Mutating a minibinder against Pneumocystis cytochrome c oxidase assembly factor 6

The target, cytochrome c oxidase assembly factor 6 (possibly just one domain of it): MISIVNIPPTKSQRERCWEARDIFFQCLDKHSIVNPMTQIEKIHSLCSSEEENFRNNCAKSWIEYFKKKRVIDFQKGFYEKLK

The starting binder, 94 residues long: GGPSLVDIALAFQQSLDKKAKRAFVKSMAKLDDDESLSAKEKAKKGKKLFKKALKQVKGLGGYADIVKKYSDKEVYFMLLAVADDLEKELDAEN

Structure prediction before any mutation:
């Protein structure tokens, strides 16, 4: 459904993507997983269905963007709490 | 070599203060909602907007040349992700 090489996604397709992201990231939060790019085995053990749903509803480039941004945002929030 | 489009998008959104984030979200919403433009026209305008915005941020102007090498559609698609995410971020702060 989300072959997006040549056609920009509709607002509905984008909504399904970030909703799937939120569900996946909520699972990561539940299990104290910050960086989804390095804790792959833990994610496959604890959040496999959520990860699959995220992968199926978002383009690869968007998945990369959101995962990297999560790490950046965590580091930013960590420093804000230390103030 | 050099940063990917995703890396450039991340650097861009990190460069924006809250006011600039709101302005970007508004610009993208105006473009995305414009029913007088085809998808191809929106993508062309989106890439042009992004290259201009990158040139206005200290340290990011050189990224405009890299963005040039990506298709209009790839760039516009990436910008939609950035704008949607920033909009959610701004809404959560209010």
């Amino acid at each position: 459904m989300i072959s997006i090489v040549n056609i920009p996604p509709t607002k509905s397709q984008r909504e399904r993507c970030w909703e799937a992201r939120d569900i996946f990231f909520q699972c990561l939060d539940k299990h104290s997983i910050v960086n989804p790019m390095t804790q792959i085995e833990k994610i496959h053990s604890l959040c496999s269905s959520e990860e699959e749903n995220f992968r199926n509803n978002c383009a690869k480039s968007w998945i990369e963007y959101f995962k990297k941004k999560r790490v950046i945002d965590f580091q930013k929030g960590f420093y804000e709490k230390l103030k | 070599g050099g940063p990917s489009l995703v890396d450039i998008a991340l650097a861009f959104q990190q460069s924006l203060d809250k006011k600039a984030k709101r302005a970007f979200v508004k610009s993208m919403a105006k473009l995305d909602d414009d029913e007088s433009l085809s998808a191809k026209e929106k993508a062309k305008k989106g890439k042009k907007l992004f290259k201009k915005a990158l040139k206005q941020v200290k340290g990011l102007g050189g990224y405009a040349d890299i963005v040039k090498k990506y298709s209009d559609k790839e760039v516009y698609f990436m910008l939609l992700a950035v704008a949607d995410d920033l909009e959610k971020e701004l809404d959560a702060e209010n």

The site combines a loop near the target's N terminus, including N6, P8 and P9, with two helical stretches. One carries K11, R14 and W18, and the other W62, Y65, K68, K69 and I72. The binder meets them mainly through helices 1 and 5.

Every structure and binding outcome here comes from computation, with nothing measured at the bench. Each variant is built on and compared with the incumbent, the best design so far.

1. The Q14N form is predicted to perform worse than the incumbent. The binder's Q14 packs on the target's I72, while the shorter asparagine gives that up and hydrogen bonds to the target's K76. Binder V6 and A9 also lose packing, so the new bond may not make up for a looser helix 1.

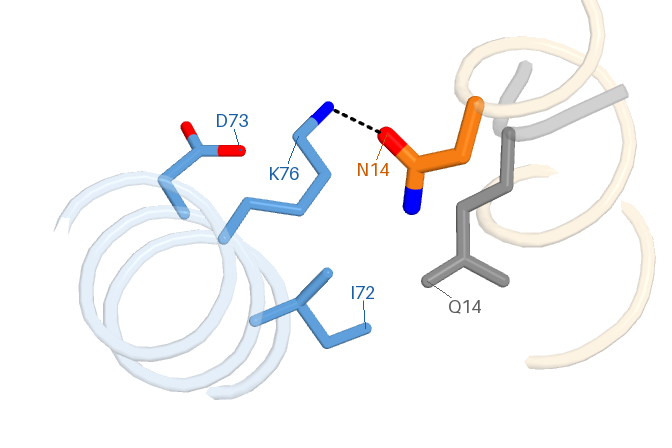
Q14N near the target's I72, D73 and K76, with the old side chain gray, the new one orange and target residues blue. Only one of the repeated predictions is pictured each time, with dashes for its possible hydrogen bonds; the discussion ignores those that don't recur across predictions.

2. The computed effect of L10Y with D84Q is a large reduction in binding. Binder L10 normally nestles among the target's Y65, K68, K69 and I72, and binder D84 forms a salt bridge with the target's R14. The variant has no reliable bound structure. Tyrosine may be too bulky and glutamine lacks the charge, but the two effects can't be separated here.

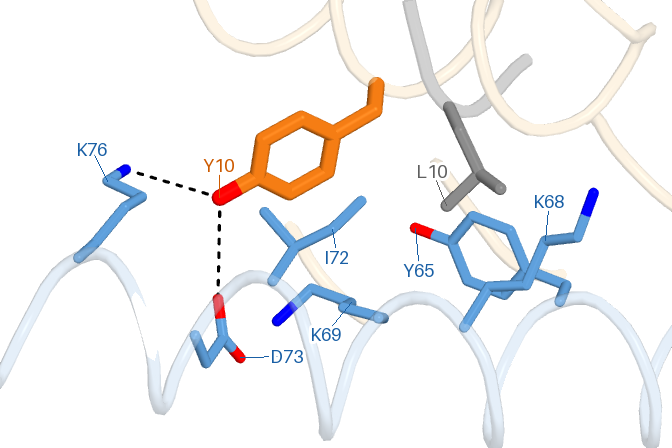
L10Y with the target's Y65, K68, K69 and I72.

3. With V6A and A9G, the binder is predicted to bind far less tightly. Alanine at 6 still touches the target's E64 and Y65 but no longer reaches S61, and glycine at 9 loses its contact with Y65. Binder D84's salt bridge to the target's R14 goes too. Less packing and glycine's tendency to destabilize helices are both plausible causes.

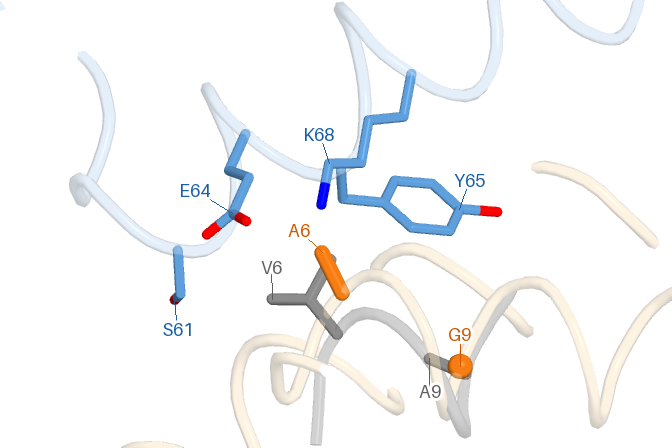
V6A and A9G beside the target's S61, E64, Y65 and K68.

4. This variant carries K88I and roughly matches the incumbent in predicted binding. The binder's lysine packs on the target's W18 and pairs with D22, but also sits near the like-charged R21. Isoleucine keeps only the W18 contact, so the lost attraction and lost repulsion may cancel. K88 stays.

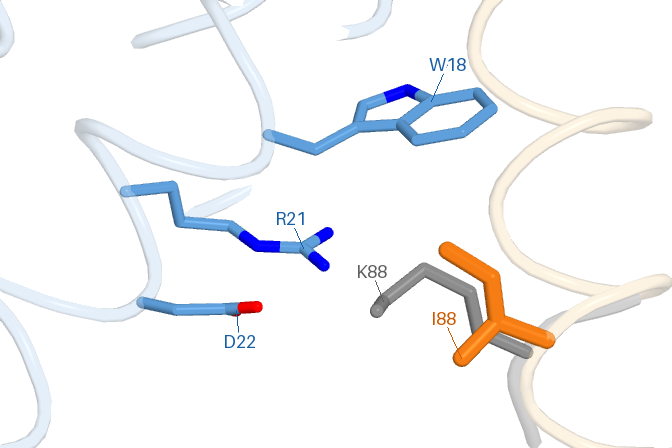
K88I by the target's W18, R21 and D22.

5. Checked in silico, L10Y with D33P looks like a major downgrade. Again no dependable complex emerges. Proline cannot make binder D33's salt bridge to the target's K11 and may distort helix 2. Still, L10Y is common to this variant and variant 2, which makes crowding at position 10 the leading suspect, though it is not tested alone.

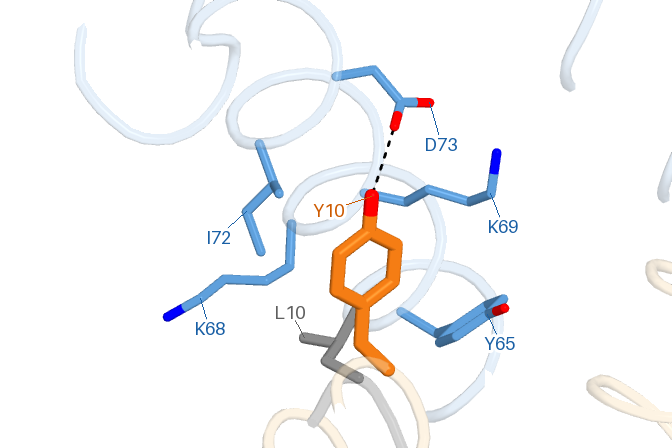
L10Y amid the target's Y65, K68, K69 and I72.

6. The predicted affinity with V82K trails the incumbent's by a wide margin. Binder V82 packs on the target's Y65, and lysine alone is enough to leave the complex without a trustworthy arrangement. A long, charged side chain probably fits badly in this snug spot, especially on an already lysine-rich target face.

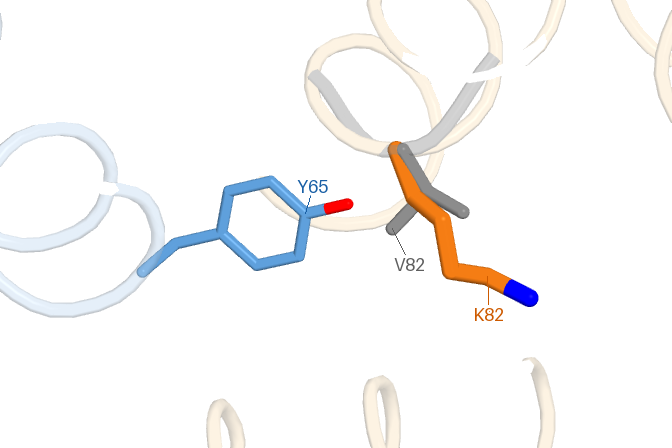
V82K next to the target's Y65.

7. The form with L80I and A81E is modelled to perform worse than the incumbent. Isoleucine keeps leucine's contact with the target's R14 and adds P8 and W62. Glutamate keeps alanine's contact with the target's W62, adds Y65 and F66, and hydrogen bonds to W18. Burying a charge among aromatic rings may cost more than those gains, and binder D32 and D85 each lose a salt bridge.

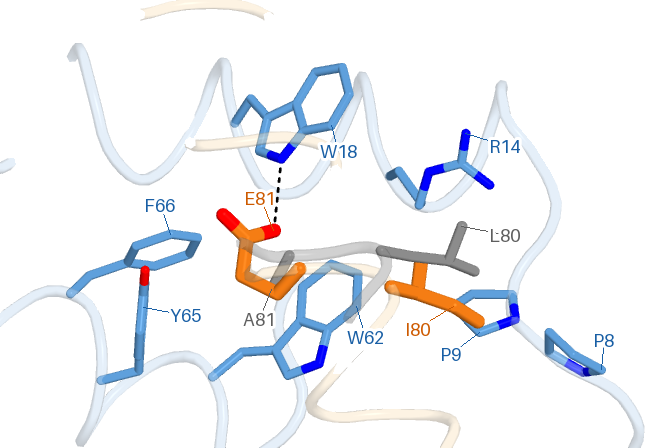
L80I and A81E among the target's P8, R14, W18, W62, Y65 and F66.

8. The predicted effect of K73I with L80S is a steep reduction in binding. Isoleucine at 73 loses lysine's hydrogen bond to the backbone of the target's N6, but packs on N6 and P8. Serine at 80 leaves the target's R14 and touches W62. Either the lost bond or the loss of leucine's nonpolar bulk could be responsible.

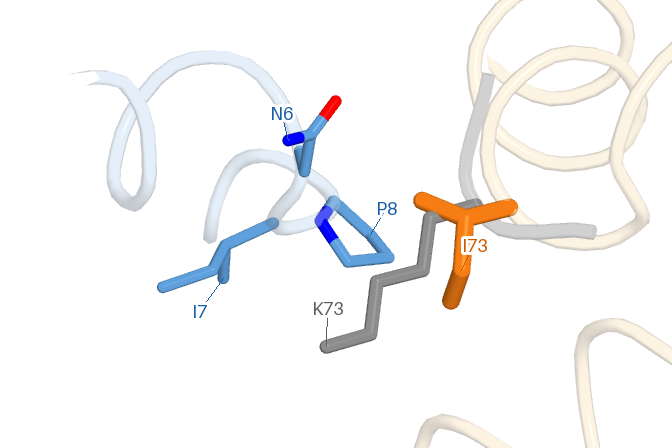
K73I against the target's N6, I7 and P8.

9. With L10Q and M78L, the binder appears less tightly bound in the prediction. Leucine at 78 packs on the target's Y65, as methionine does. Glutamine at 10 keeps most of leucine's neighbours and hydrogen bonds to the Y65 backbone, but loses the target's K68. The spot may prefer a nonpolar side chain, although M78L could contribute.

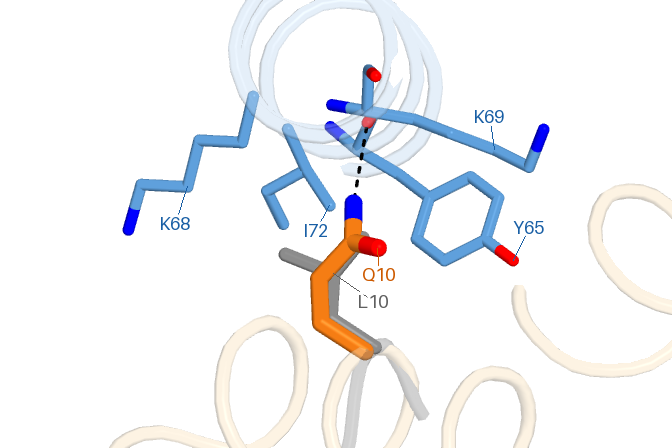
L10Q with the target's Y65, K68, K69 and I72.

10. Carrying S4N and K88G, the binder about matches the incumbent in modelled binding. Position 4 goes from grazing the target's E64 to hydrogen bonding with it, while glycine at 88 makes no lasting contact. Either the changes offset each other or neither matters much, and neither is kept.

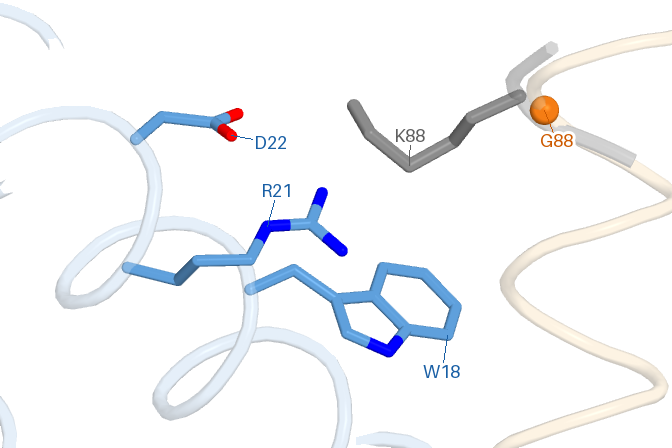
K88G near the target's W18, R21 and D22.

11. In silico, D33E with F77W looks like a wash. Glutamate at 33 drops the salt bridge to the target's K11. Tryptophan at 77 trades phenylalanine's packing on the target's W62 for V5, I7 and P8, keeping P9, A59 and the backbone hydrogen bond to W62. There seems to be room for a larger ring, but the pair brings no net gain and is set aside.

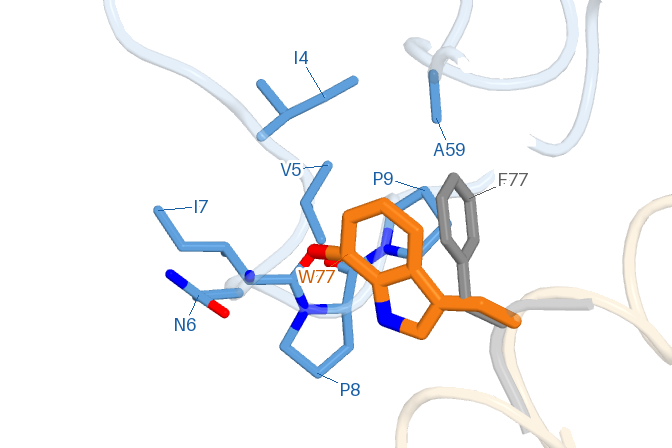
F77W along the target's V5, I7, P8, P9 and A59.

12. The expected affinity with D84E and K88E about equals the incumbent's. Position 84 moves from its salt bridge with the target's R14 to packing on W18. Glutamate at 88 gives up the target's W18 and D22 to pair with R21, which binder D85 releases. The charge pairs seem merely reshuffled, and the incumbent stays.

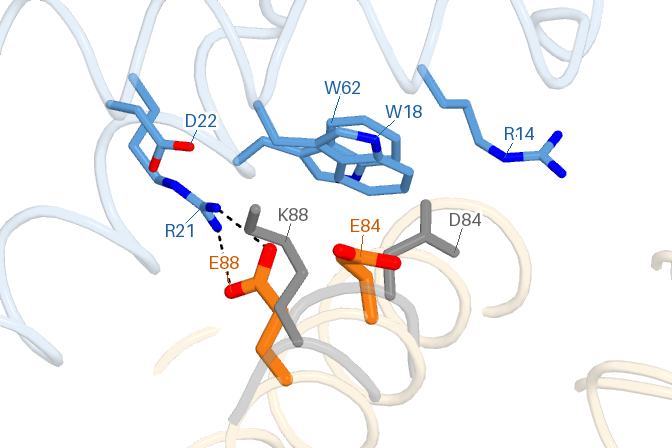
D84E and K88E around the target's R14, W18, R21 and D22.

13. The K88P form is predicted to perform worse than the incumbent. Proline loses lysine's contacts with the target's W18 and D22, but so does glycine in variant 10, with no net penalty. The likelier problem is that proline disrupts helix 5, which fits binder D84 losing its packing on the target's R14.

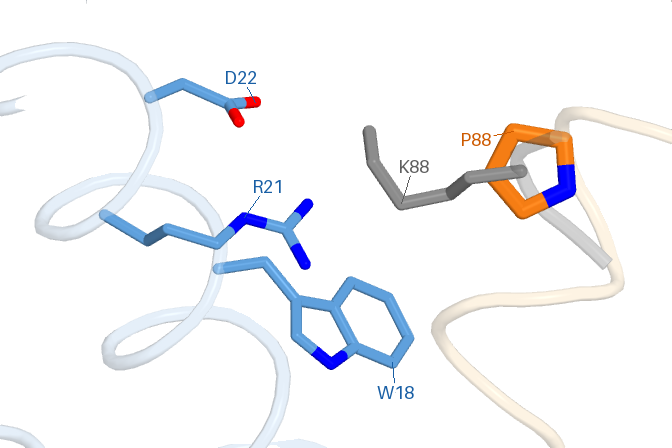
K88P beside the target's W18, R21 and D22.

14. The computed effect of D33N with K73I is about neutral. Asparagine replaces the salt bridge to the target's K11 with a hydrogen bond, and isoleucine swaps lysine's backbone bond for packing on the target's V5, N6 and P8. Neither is kept, but K73I being tolerated here points toward L80S as the trouble in variant 8.

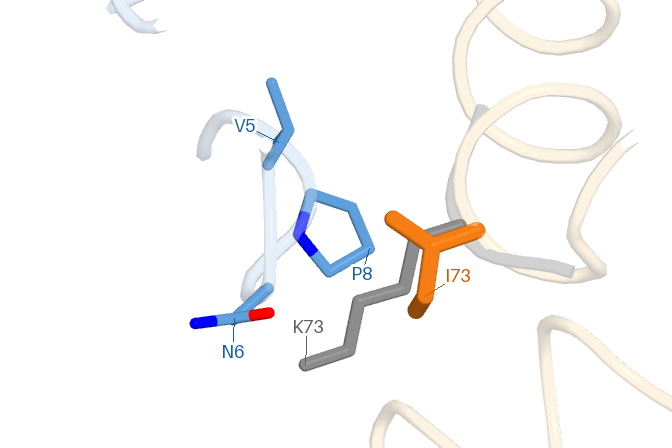
K73I by the target's V5, N6 and P8.

15. With Q14W and L80W, the binder is expected to bind less tightly. Both tryptophans keep the old contacts and add more: the target's K76 joins I72 at position 14, and P9 and W62 join R14 at position 80. Binder D32 loses its salt bridge to R14, perhaps because the ring at 80 crowds that arginine. The contacts otherwise don't explain the drop.

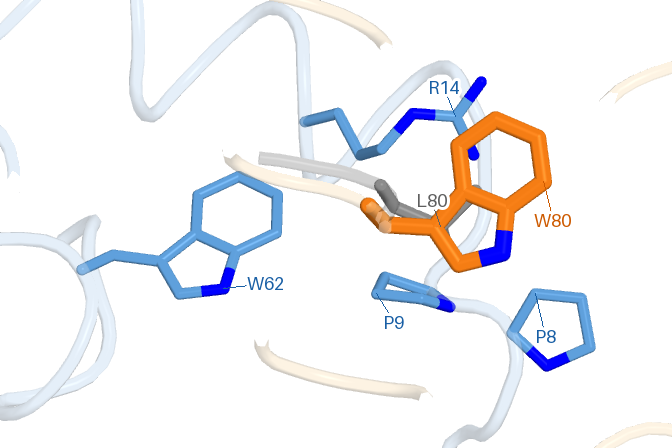
L80W among the target's P8, P9, R14 and W62.

16. This variant carries K73M and F77Q, outperforms the incumbent in predicted binding, and replaces it. Methionine gives up lysine's hydrogen bond and packs on the target's N6 and P8. Glutamine loses phenylalanine's packing on the target's A59 and W62 but keeps P9 and the backbone bond to W62. Flexible, uncharged side chains may suit this proline-rich loop, though the contacts don't clearly explain the gain and neither mutation can take sole credit.

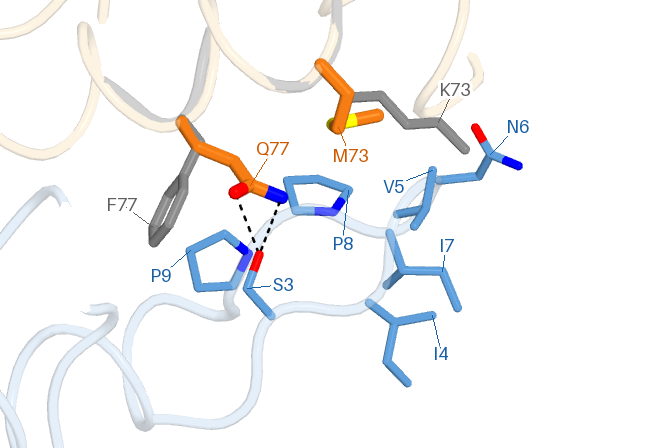
K73M and F77Q along the target's V5, N6, I7, P8 and P9.

17. Checked in silico, D84E looks like an upgrade, and it is kept. In this incumbent, binder D84 already packs on the target's R14 and W18, with a salt bridge to the first and a hydrogen bond to the second. Glutamate keeps all of that, whereas in variant 12 it loses R14. Binder D85 shifts from the target's R21 and F66 onto W18 and Y65. The longer side chain may let helix 5 sit more comfortably.

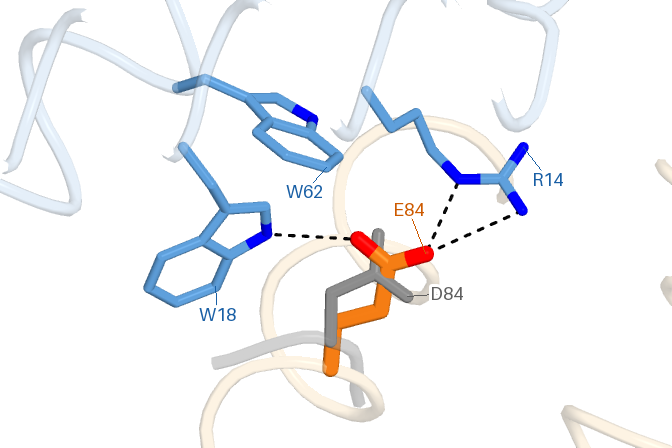
D84E with the target's R14, W18 and W62.

The best design overall carries K73M, F77Q and D84E. It is predicted to bind far better than the start, with a confidently modelled interface.

Its sequence: GGPSLVDIALAFQQSLDKKAKRAFVKSMAKLDDDESLSAKEKAKKGKKLFKKALKQVKGLGGYADIVKKYSDMEVYQMLLAVAEDLEKELDAEN

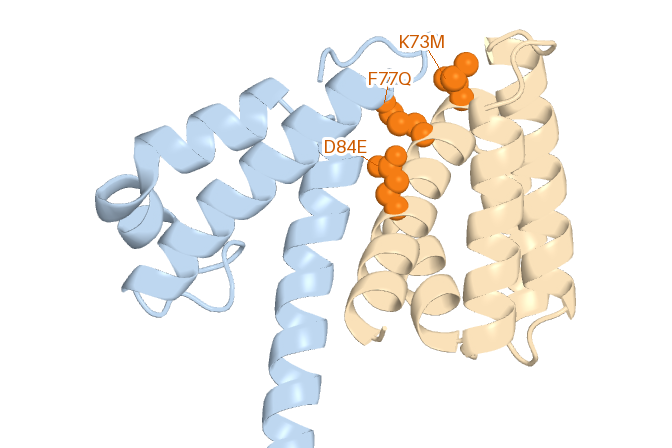
The final complex, target pale blue and binder pale orange, with side chains that differ from the start as orange spheres.

For this target, the predictions favor compact nonpolar side chains around its Y65 and W62, supplied by binder V6, L10, M78, A81 and V82, with leucine at 80 against its P9 and R14. Along the target's N-terminal loop, they favor binder M73 and Q77 as a pair. Acidic binder residues complement the basic ones nearby: E84 and D32 meet the target's R14, D85 its K69, and D7 its K68. Glutamine is preferred to asparagine at binder position 14, while positions 33 and 88 look more forgiving.

The clearest things to avoid are lysine at 82 and proline at 88. On evidence from paired mutations, the predictions also discourage tyrosine or glutamine at 10, shrinking 6 and 9, glutamate at 81, and replacing L80, even when the new side chain touches more of the target.